Target, an adhesin from Emticicia (possibly a single domain of it): MIVFTPEAKKEILRTFSSPGIPDGYALRVGMKGGACSGSYLLGLDKASVHDEVYEIEGVVVVIDRRHLMYVIGTKIDYTQTDAGAGFVIMKE

Starting binder, a 124-residue nanobody (VHH): QVQLVESGGGSVQAGGSLRLSCAASGSLSSFNSVAWFRQAPGKGREGVAVISDGTYYADAVKGRFTISQDNAKNTLYLQMNSLKPEDTAMYYCAASNVAVTPNLDYLDFLFGYWGQGTQVTVSS

Predicted complex (target, then binder):
């Protein structure tokens, strides 16, 4: 399915443990852009009628059904690089 | 390591305009998302405008603020028109290696590259 590295999971769970985030928000994992150059996207969002909802390693994830085949098998990491820190999503 | 440095902040009367700039030491076009955030005293940092897979604005600034990117100058801009006292905040330039959803709520954790901020103060 989707895999979180320990670093990514830590950053995401830290965010959700914040008392300022309303109930019902989950991690959206999705795809945007053209067929050959689509970008993975992340955000906090509520589930809609078009979404599937998963719990993956303690993280509640929402995925639009139309994106599901593209996000299955992805790995979400949080890395420190010479360009800076941040999330990275890659197909494994 | 990419550094982001904001400028263009200052004091202005309500109804005025300011243009913020964010100079990047590395290639700004290599990021999937670039954004302006703001933080008023005693409040959380909130998204103002984002260039990602599209261009998105917080409801409070739609029609008044314009985000733009000049890759030749490696600079991100925020044109702020019709300023209100509620716009008073420290404004931050930020960048991310992922595209982000159009919902600007609670986006700051997705951004790993931050400037030091530039103060904007709007007097009534």
């Amino acid at each position: 399915m989707i895999v979180f590295t320990p670093e990514a999971k830590k950053e995401i769970l830290r965010t959700f443990s914040s008392p300022g985030i309303p109930d019902g928000y989950a991690l959206r994992v999705g795809m945007k852009g053209g067929a050959c150059s689509g970008s993975y996207l992340l955000g906090l969002d509520k589930a809609s009628v078009h979404d599937e909802v998963y719990e993956i390693e303690g993280v509640v994830v929402v995925i639009d059904r139309r994106h599901l085949m593209y996000v299955i098998g992805t790995k979400i990491d949080y890395t420190q690089t010479d360009a800076g820190a941040g999330f990275v999503i890659m197909k494994e | 390591q990419v550094q982001l440095v904001e400028s263009g902040g200052g004091s202005v009367q309500a109804g005025g305009s300011l243009r913020l700039s964010c100079a990047a030491s590395g290639s700004l076009s290599s990021f999937n998302s670039v954004a302006w955030f703001r933080q008023a005293p005693g409040k959380g940092r909130e998204g103002v405008a984002v260039i990602s897979d599209g261009t998105y604005y917080a409801d409070a600034v739609k029609g008044r603020f314009t985000i733009s990117q000049d890759n030749a100058k490696n600079t991100l801009y925020l044109q702020m028109n019709s300023l209100k006292p509620e716009d008073t905040a420290m404004y931050y330039c930020a960048a991310s290696n992922v595209a982000v959803t159009p919902n600007l709520d609670y986006l700051d954790f997705l951004f790993g590259y931050w400037g030091q901020g530039t103060q904007v103060t709007v007097s009534s």

Numbering is sequential along each chain and follows no antibody scheme. The site centres on the target's strand residues S39 to L44, together with R28, K32, F87 and I89. Helix residue T15 and loop residues such as I21, P22, Y25, A83 and G84 also take part. The nanobody meets this surface mainly through CDR3.

Nothing here is measured: all structures and effects on binding are model predictions. Each trial modifies the baseline, the best design up to that point. Replacements always refer to binder residues.

## Trial 1: D105F, Y106R, F109N

In CDR3, D105 hydrogen-bonds to target Y25, Y106 rests against target I21, P22, Y25 and L44, and F109 contacts target T15, L44 and F87. With these three replacements, the predicted association seems to deteriorate sharply. The model finds no reliable placement for the variant. Putting polar side chains in place of two rings on a largely nonpolar surface is a plausible cause, though the effects cannot be separated.

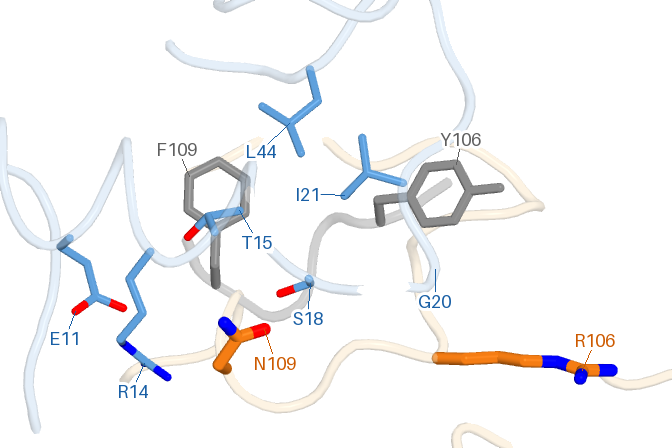
F109N and Y106R near target T15, I21 and L44, with old side chains in gray, new ones in orange and target residues in blue. Throughout, dashed lines are the polar contacts of just the one model drawn; some don't hold up in repeat predictions, and the text doesn't count them.

## Trial 2: V100D

V100 in CDR3 only grazes target L41 and L42. The model suggests that V100D leaves affinity lower than before. D100 lies against L41, and both it and binder V98 form backbone hydrogen bonds with L42, while binder A99 loses its bonds to target Y40 and L42. The strand pairing appears to shift, perhaps because a carboxylate sits poorly beside leucines.

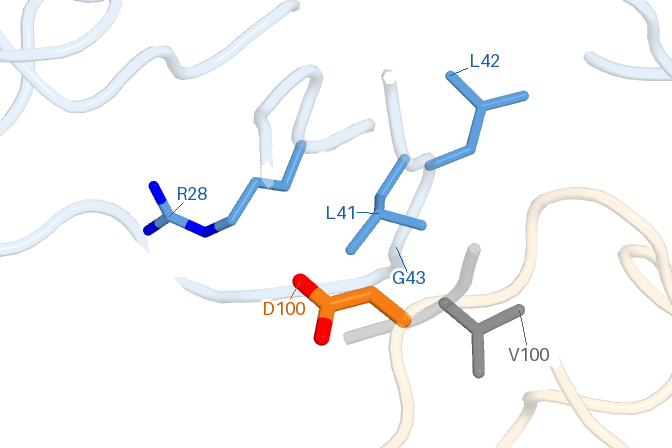
V100D beside target R28, L41, L42 and G43.

## Trial 3: Y106S

The Y106 ring covers target I21, P22, Y25 and L44. For Y106S, the model expects binding to fall steeply. Serine hydrogen-bonds to the backbone of target G20 but gives up the ring's contacts. A small polar group apparently cannot make up for the lost nonpolar burial.

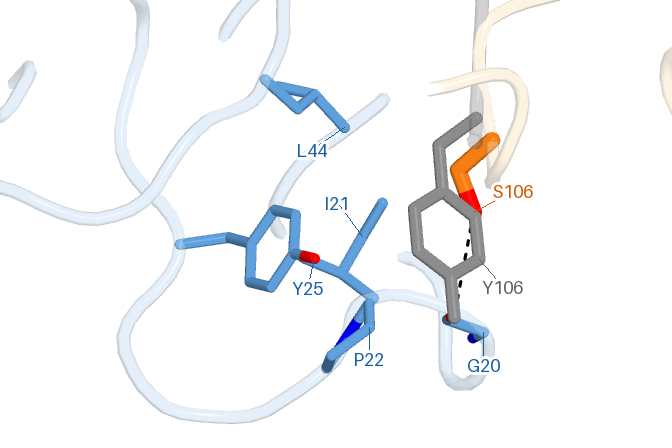
Y106S with target G20, I21, P22, Y25 and L44.

## Trial 4: A99Y

A99 in CDR3 touches target L41 and makes backbone hydrogen bonds with target Y40 and L42. The A99Y variant is predicted to bind more tightly than the baseline. Tyrosine keeps the L42 bond, though not the Y40 one, and lies across S39 and L41. The ring probably covers strand surface that alanine leaves exposed. A99Y enters the baseline.

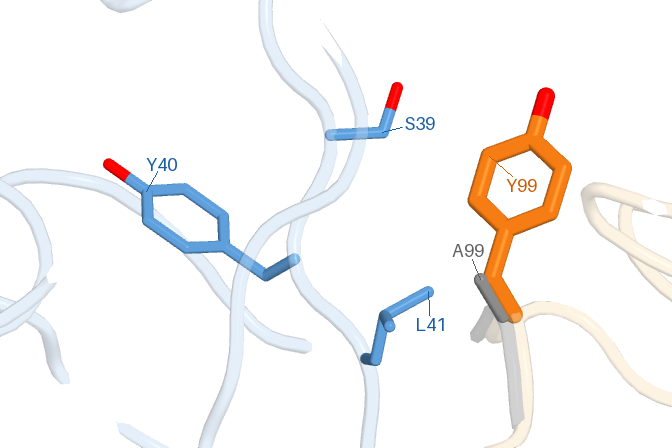
A99Y against target S39, Y40 and L41.

## Trial 5: Y99S, L107F, F109A

Y99 lies on target S39 and L41, L107 in CDR3 brushes target G43, and F109 sits against target T15, L44 and F87. Predicted binding by this variant trails the baseline by a wide margin. No dependable complex emerges. Removing two contacting rings is a likely cause, but L107F may also contribute.

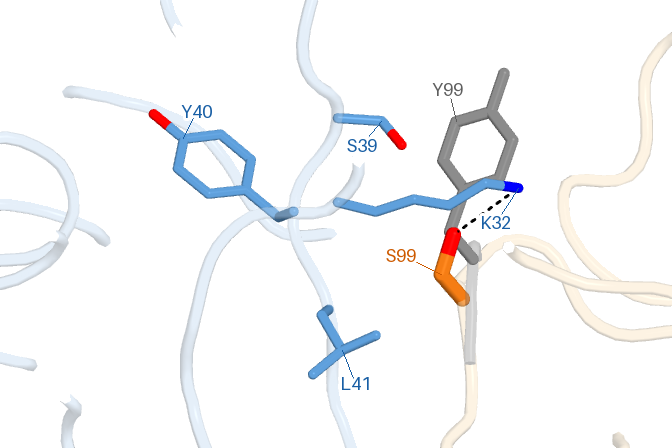
Y99S near target K32, S39, Y40 and L41.

## Trial 6: P102D

P102 in CDR3 has no persistent contact with the target. With P102D, the modelled association seems to hold. Aspartate also stays clear of the target, which may explain the tolerance, although neighbouring binder N103 gains a hydrogen bond to the backbone of target L44. The baseline keeps proline.

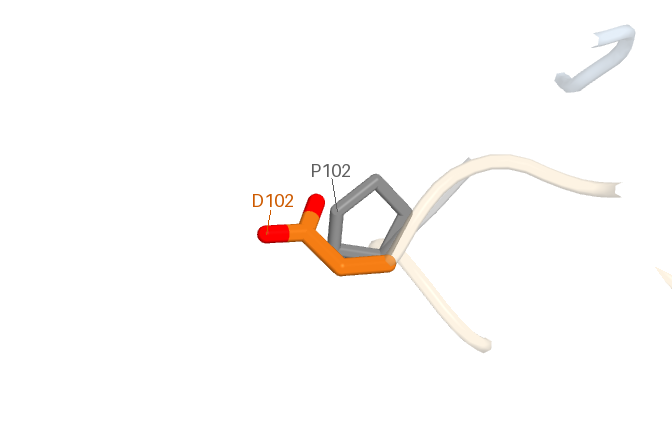
P102D, with no target residue near enough to be drawn.

## Trial 7: Y99F

Y99 contacts target S39 and L41 and pairs with the backbone of L42. The model suggests that Y99F leaves affinity about where it was. Phenylalanine keeps all of these contacts, so the ring seems to matter more than the hydroxyl. Tyrosine stays in the baseline.

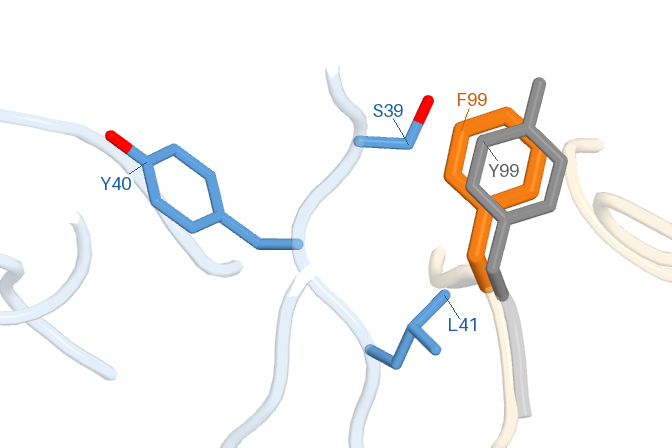
Y99F against target S39, Y40 and L41.

## Trial 8: L110W

L110 in CDR3 sits against target L42 and F87. For L110W, the model expects binding to drop a long way. Tryptophan reaches target L27, G43, L44 and F87 but loses L42. The wider contact does not explain the decline, although the indole may be too bulky to fit without strain.

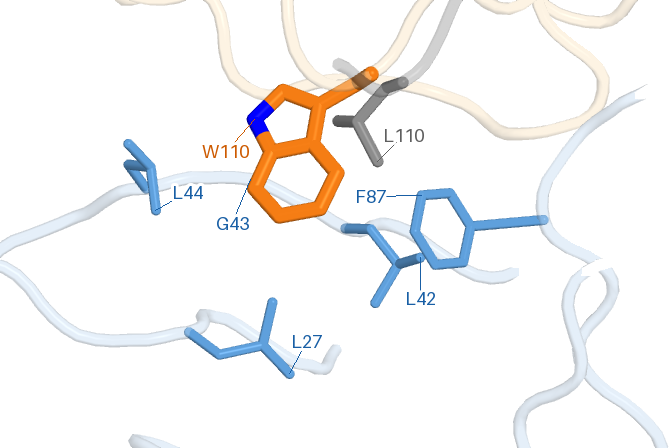
L110W among target L27, L42, G43, L44 and F87.

## Trial 9: N97D, Y99D, T101Y

In CDR3, N97 lightly touches target F87, and Y99 covers target S39 and L41. T101 contacts target R28, L42 and G43 and pairs with the L42 backbone. The variant is expected to bind far less tightly than the baseline.

D97 makes no lasting contact. D99 gains a salt bridge to target K32 and a hydrogen bond to S39, while Y101 keeps R28 and the backbone bond but loses its close fit against L42 and G43. The new polar bonds may not repay that loss and the missing ring at 99, but no single replacement can be blamed.

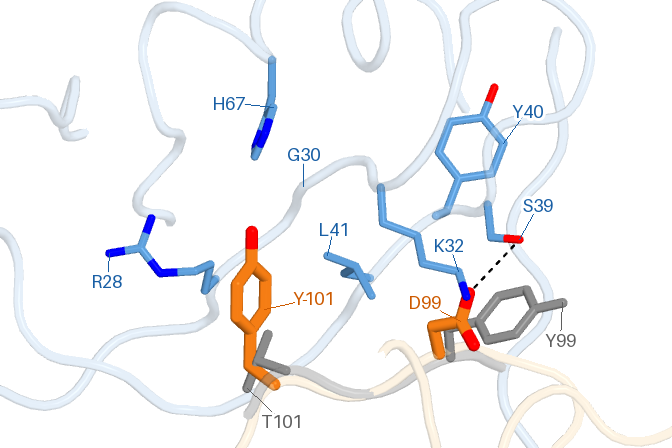
T101Y and Y99D near target R28, K32, S39 and L41.

## Trial 10: V98W, T101L, F109L

V98 in CDR3 contacts target L42, F87 and V88. T101 lies by target R28, L42 and G43, and F109 by target T15, L44 and F87. Computed binding falls well short of the baseline, and the variant's position is uncertain. All three new side chains are hydrophobic, so shape may be the problem, for example crowding by tryptophan at 98.

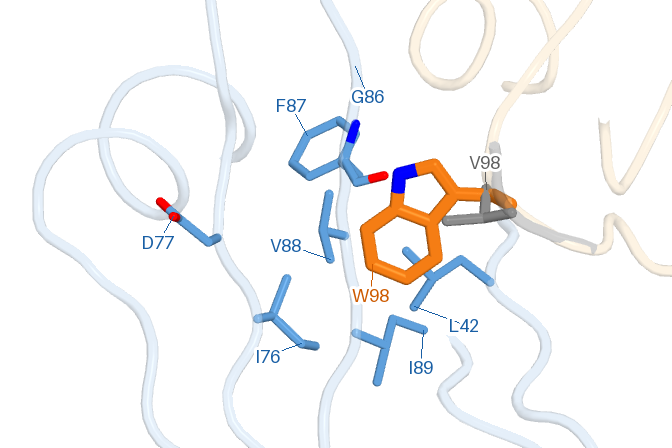
V98W, laid onto the earlier design's pose, near target L42, F87, V88 and I89.

## Trial 11: N103H

N103 in CDR3 makes only glancing contact with target Y25, L44 and D45. With N103H, the predicted association seems to deteriorate. Histidine rests against D45 and hydrogen-bonds to it. These added contacts leave the decline unexplained.

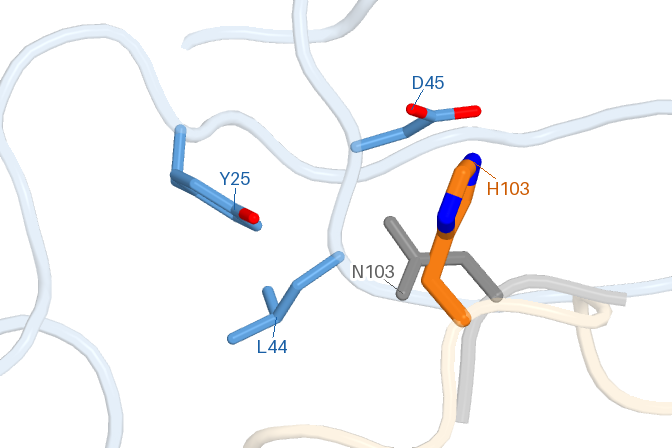
N103H beside target Y25, L44 and D45.

## Trial 12: V100I, F109K, L110Q

V100 skims target L41 and L42, while F109 and L110 together cover target T15, L42, L44 and F87. The model suggests that these replacements leave affinity much lower than before. It cannot settle on a binding mode. Lysine and glutamine would be costly to bury on this hydrophobic patch, making them likelier causes than the conservative V100I.

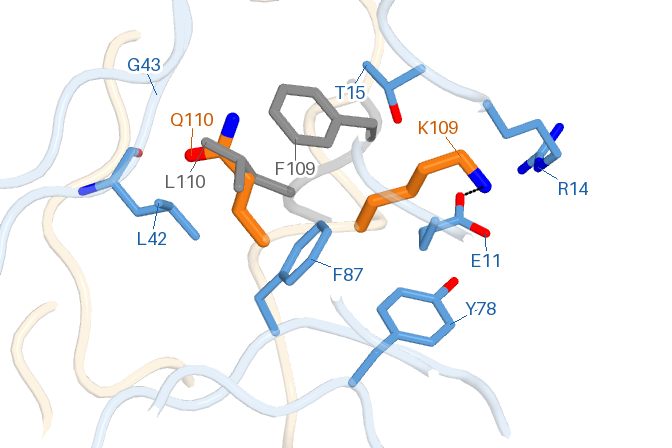
F109K and L110Q near target T15, L42, G43 and F87.

## Trial 13: V100Y, Y113W

V100 makes slight contact with target L41 and L42, and Y113 in CDR3 rests on target G84. For this pair, the model expects binding to fall heavily. There is no trustworthy complex to inspect. Both side chains grow, so crowding at either position is possible.

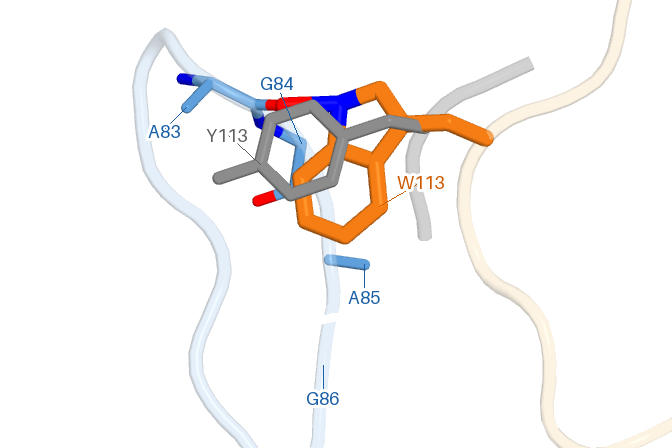
Y113W beside target A83, G84, A85 and G86.

## Trial 14: T101L, L110Q

T101 sits against target R28, L42 and G43, and L110 against target L42 and F87. The variant is predicted to bind much less tightly than the baseline, and its placement is unresolved. Both replacements alter the fit around L42, which may be the cause, but neither is tested alone.

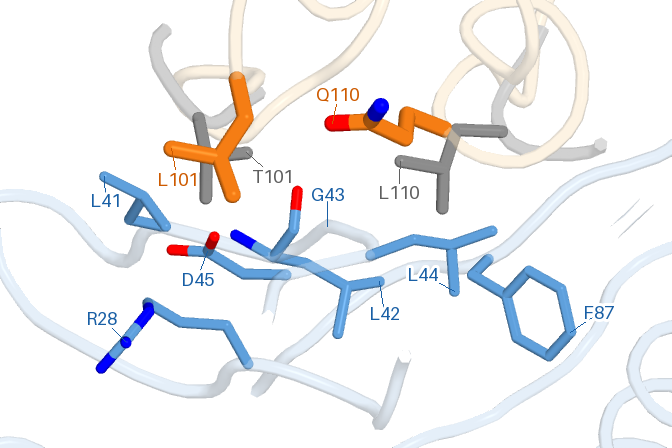
T101L and L110Q around target R28, L42, G43 and F87.

## Trial 15: S52D, L110V, Y113N

S52 in CDR2 has no regular target contact, L110 touches target L42 and F87, and Y113 lies on target G84. Predicted binding by this variant surpasses that of the baseline.

D52 forms a salt bridge with target K32, V110 retains L42, and N113 hydrogen-bonds to the backbone of target A83. Elsewhere, binder Q1 bonds to target Q80, binder V2 to the A83 backbone, and binder Y56 to K32. Charge pairing may help, and the smaller residue at 113 may let the N-terminus approach the target's loop. The credit cannot be divided, and all three replacements are carried forward.

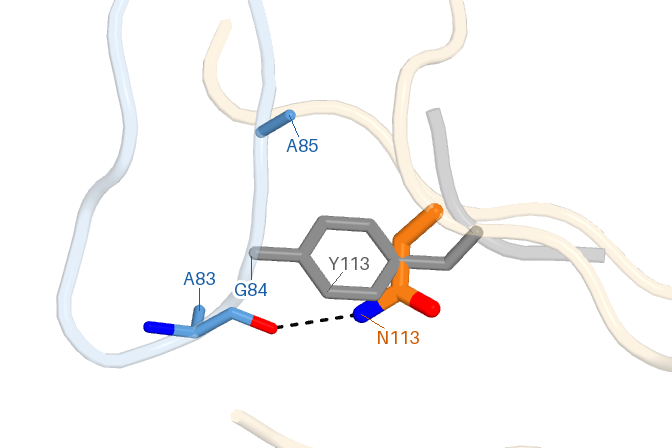
Y113N beside target A83, G84 and A85.

## Trial 16: N32Q, Y56S

N32 in CDR1 hydrogen-bonds to the backbone of target G38, and Y56 in CDR2 to target K32. With N32Q and Y56S, the modelled association seems to improve. Q32 bonds to target S39 instead, S56 makes no sustained contact, and binder Y99 loses a contact with target Y40. Glutamine's longer reach may suit this edge, but the contacts do not clearly explain the gain. Both replacements are kept.

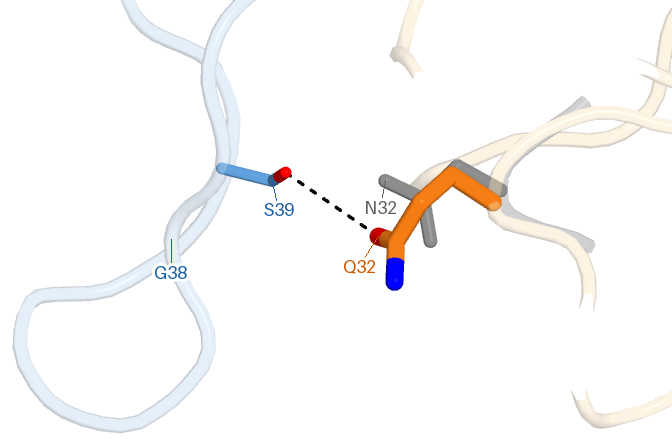
N32Q beside target G38 and S39.

## The resulting design

The best design overall comes from trial 16 and carries N32Q, S52D, Y56S, A99Y, L110V and Y113N. It is predicted to bind far better than the starting nanobody, with a confidently modelled interface.

Final sequence: QVQLVESGGGSVQAGGSLRLSCAASGSLSSFQSVAWFRQAPGKGREGVAVIDDGTSYADAVKGRFTISQDNAKNTLYLQMNSLKPEDTAMYYCAASNVYVTPNLDYLDFVFGNWGQGTQVTVSS

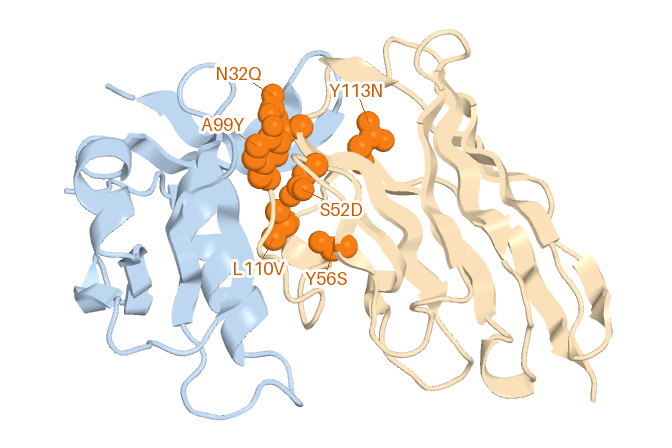
The whole final complex, with the target in pale blue, the binder in pale orange and side chains that differ from the start as orange spheres.

## What this target wants

The predictions favor a CDR3 that pairs with the target's backbone at Y40 and L42 through binder positions 99 and 101. Position 99 does best with an aromatic ring over target S39 and L41, whether tyrosine or phenylalanine. Y106 is favored over target I21, P22, Y25 and L44. F109, against target T15, L44 and F87, also looks worth keeping, as do the compact V98 and T101, although these three are only ever replaced alongside other residues. Position 110 appears to suit a modest aliphatic side chain against target L42.

Around this core, the favored design uses polar partners: binder D52 for target K32, Q32 for target S39, and N113 and the N-terminus for the backbone near target A83. The support for these comes from combined replacements.

The predictions argue against aspartate at 100, histidine at 103, serine at 106 and tryptophan at 110, and less directly against polar residues at 109 and 110. An extra hydrogen bond or salt bridge does not by itself improve predicted binding, particularly when it comes at the cost of a well-placed ring.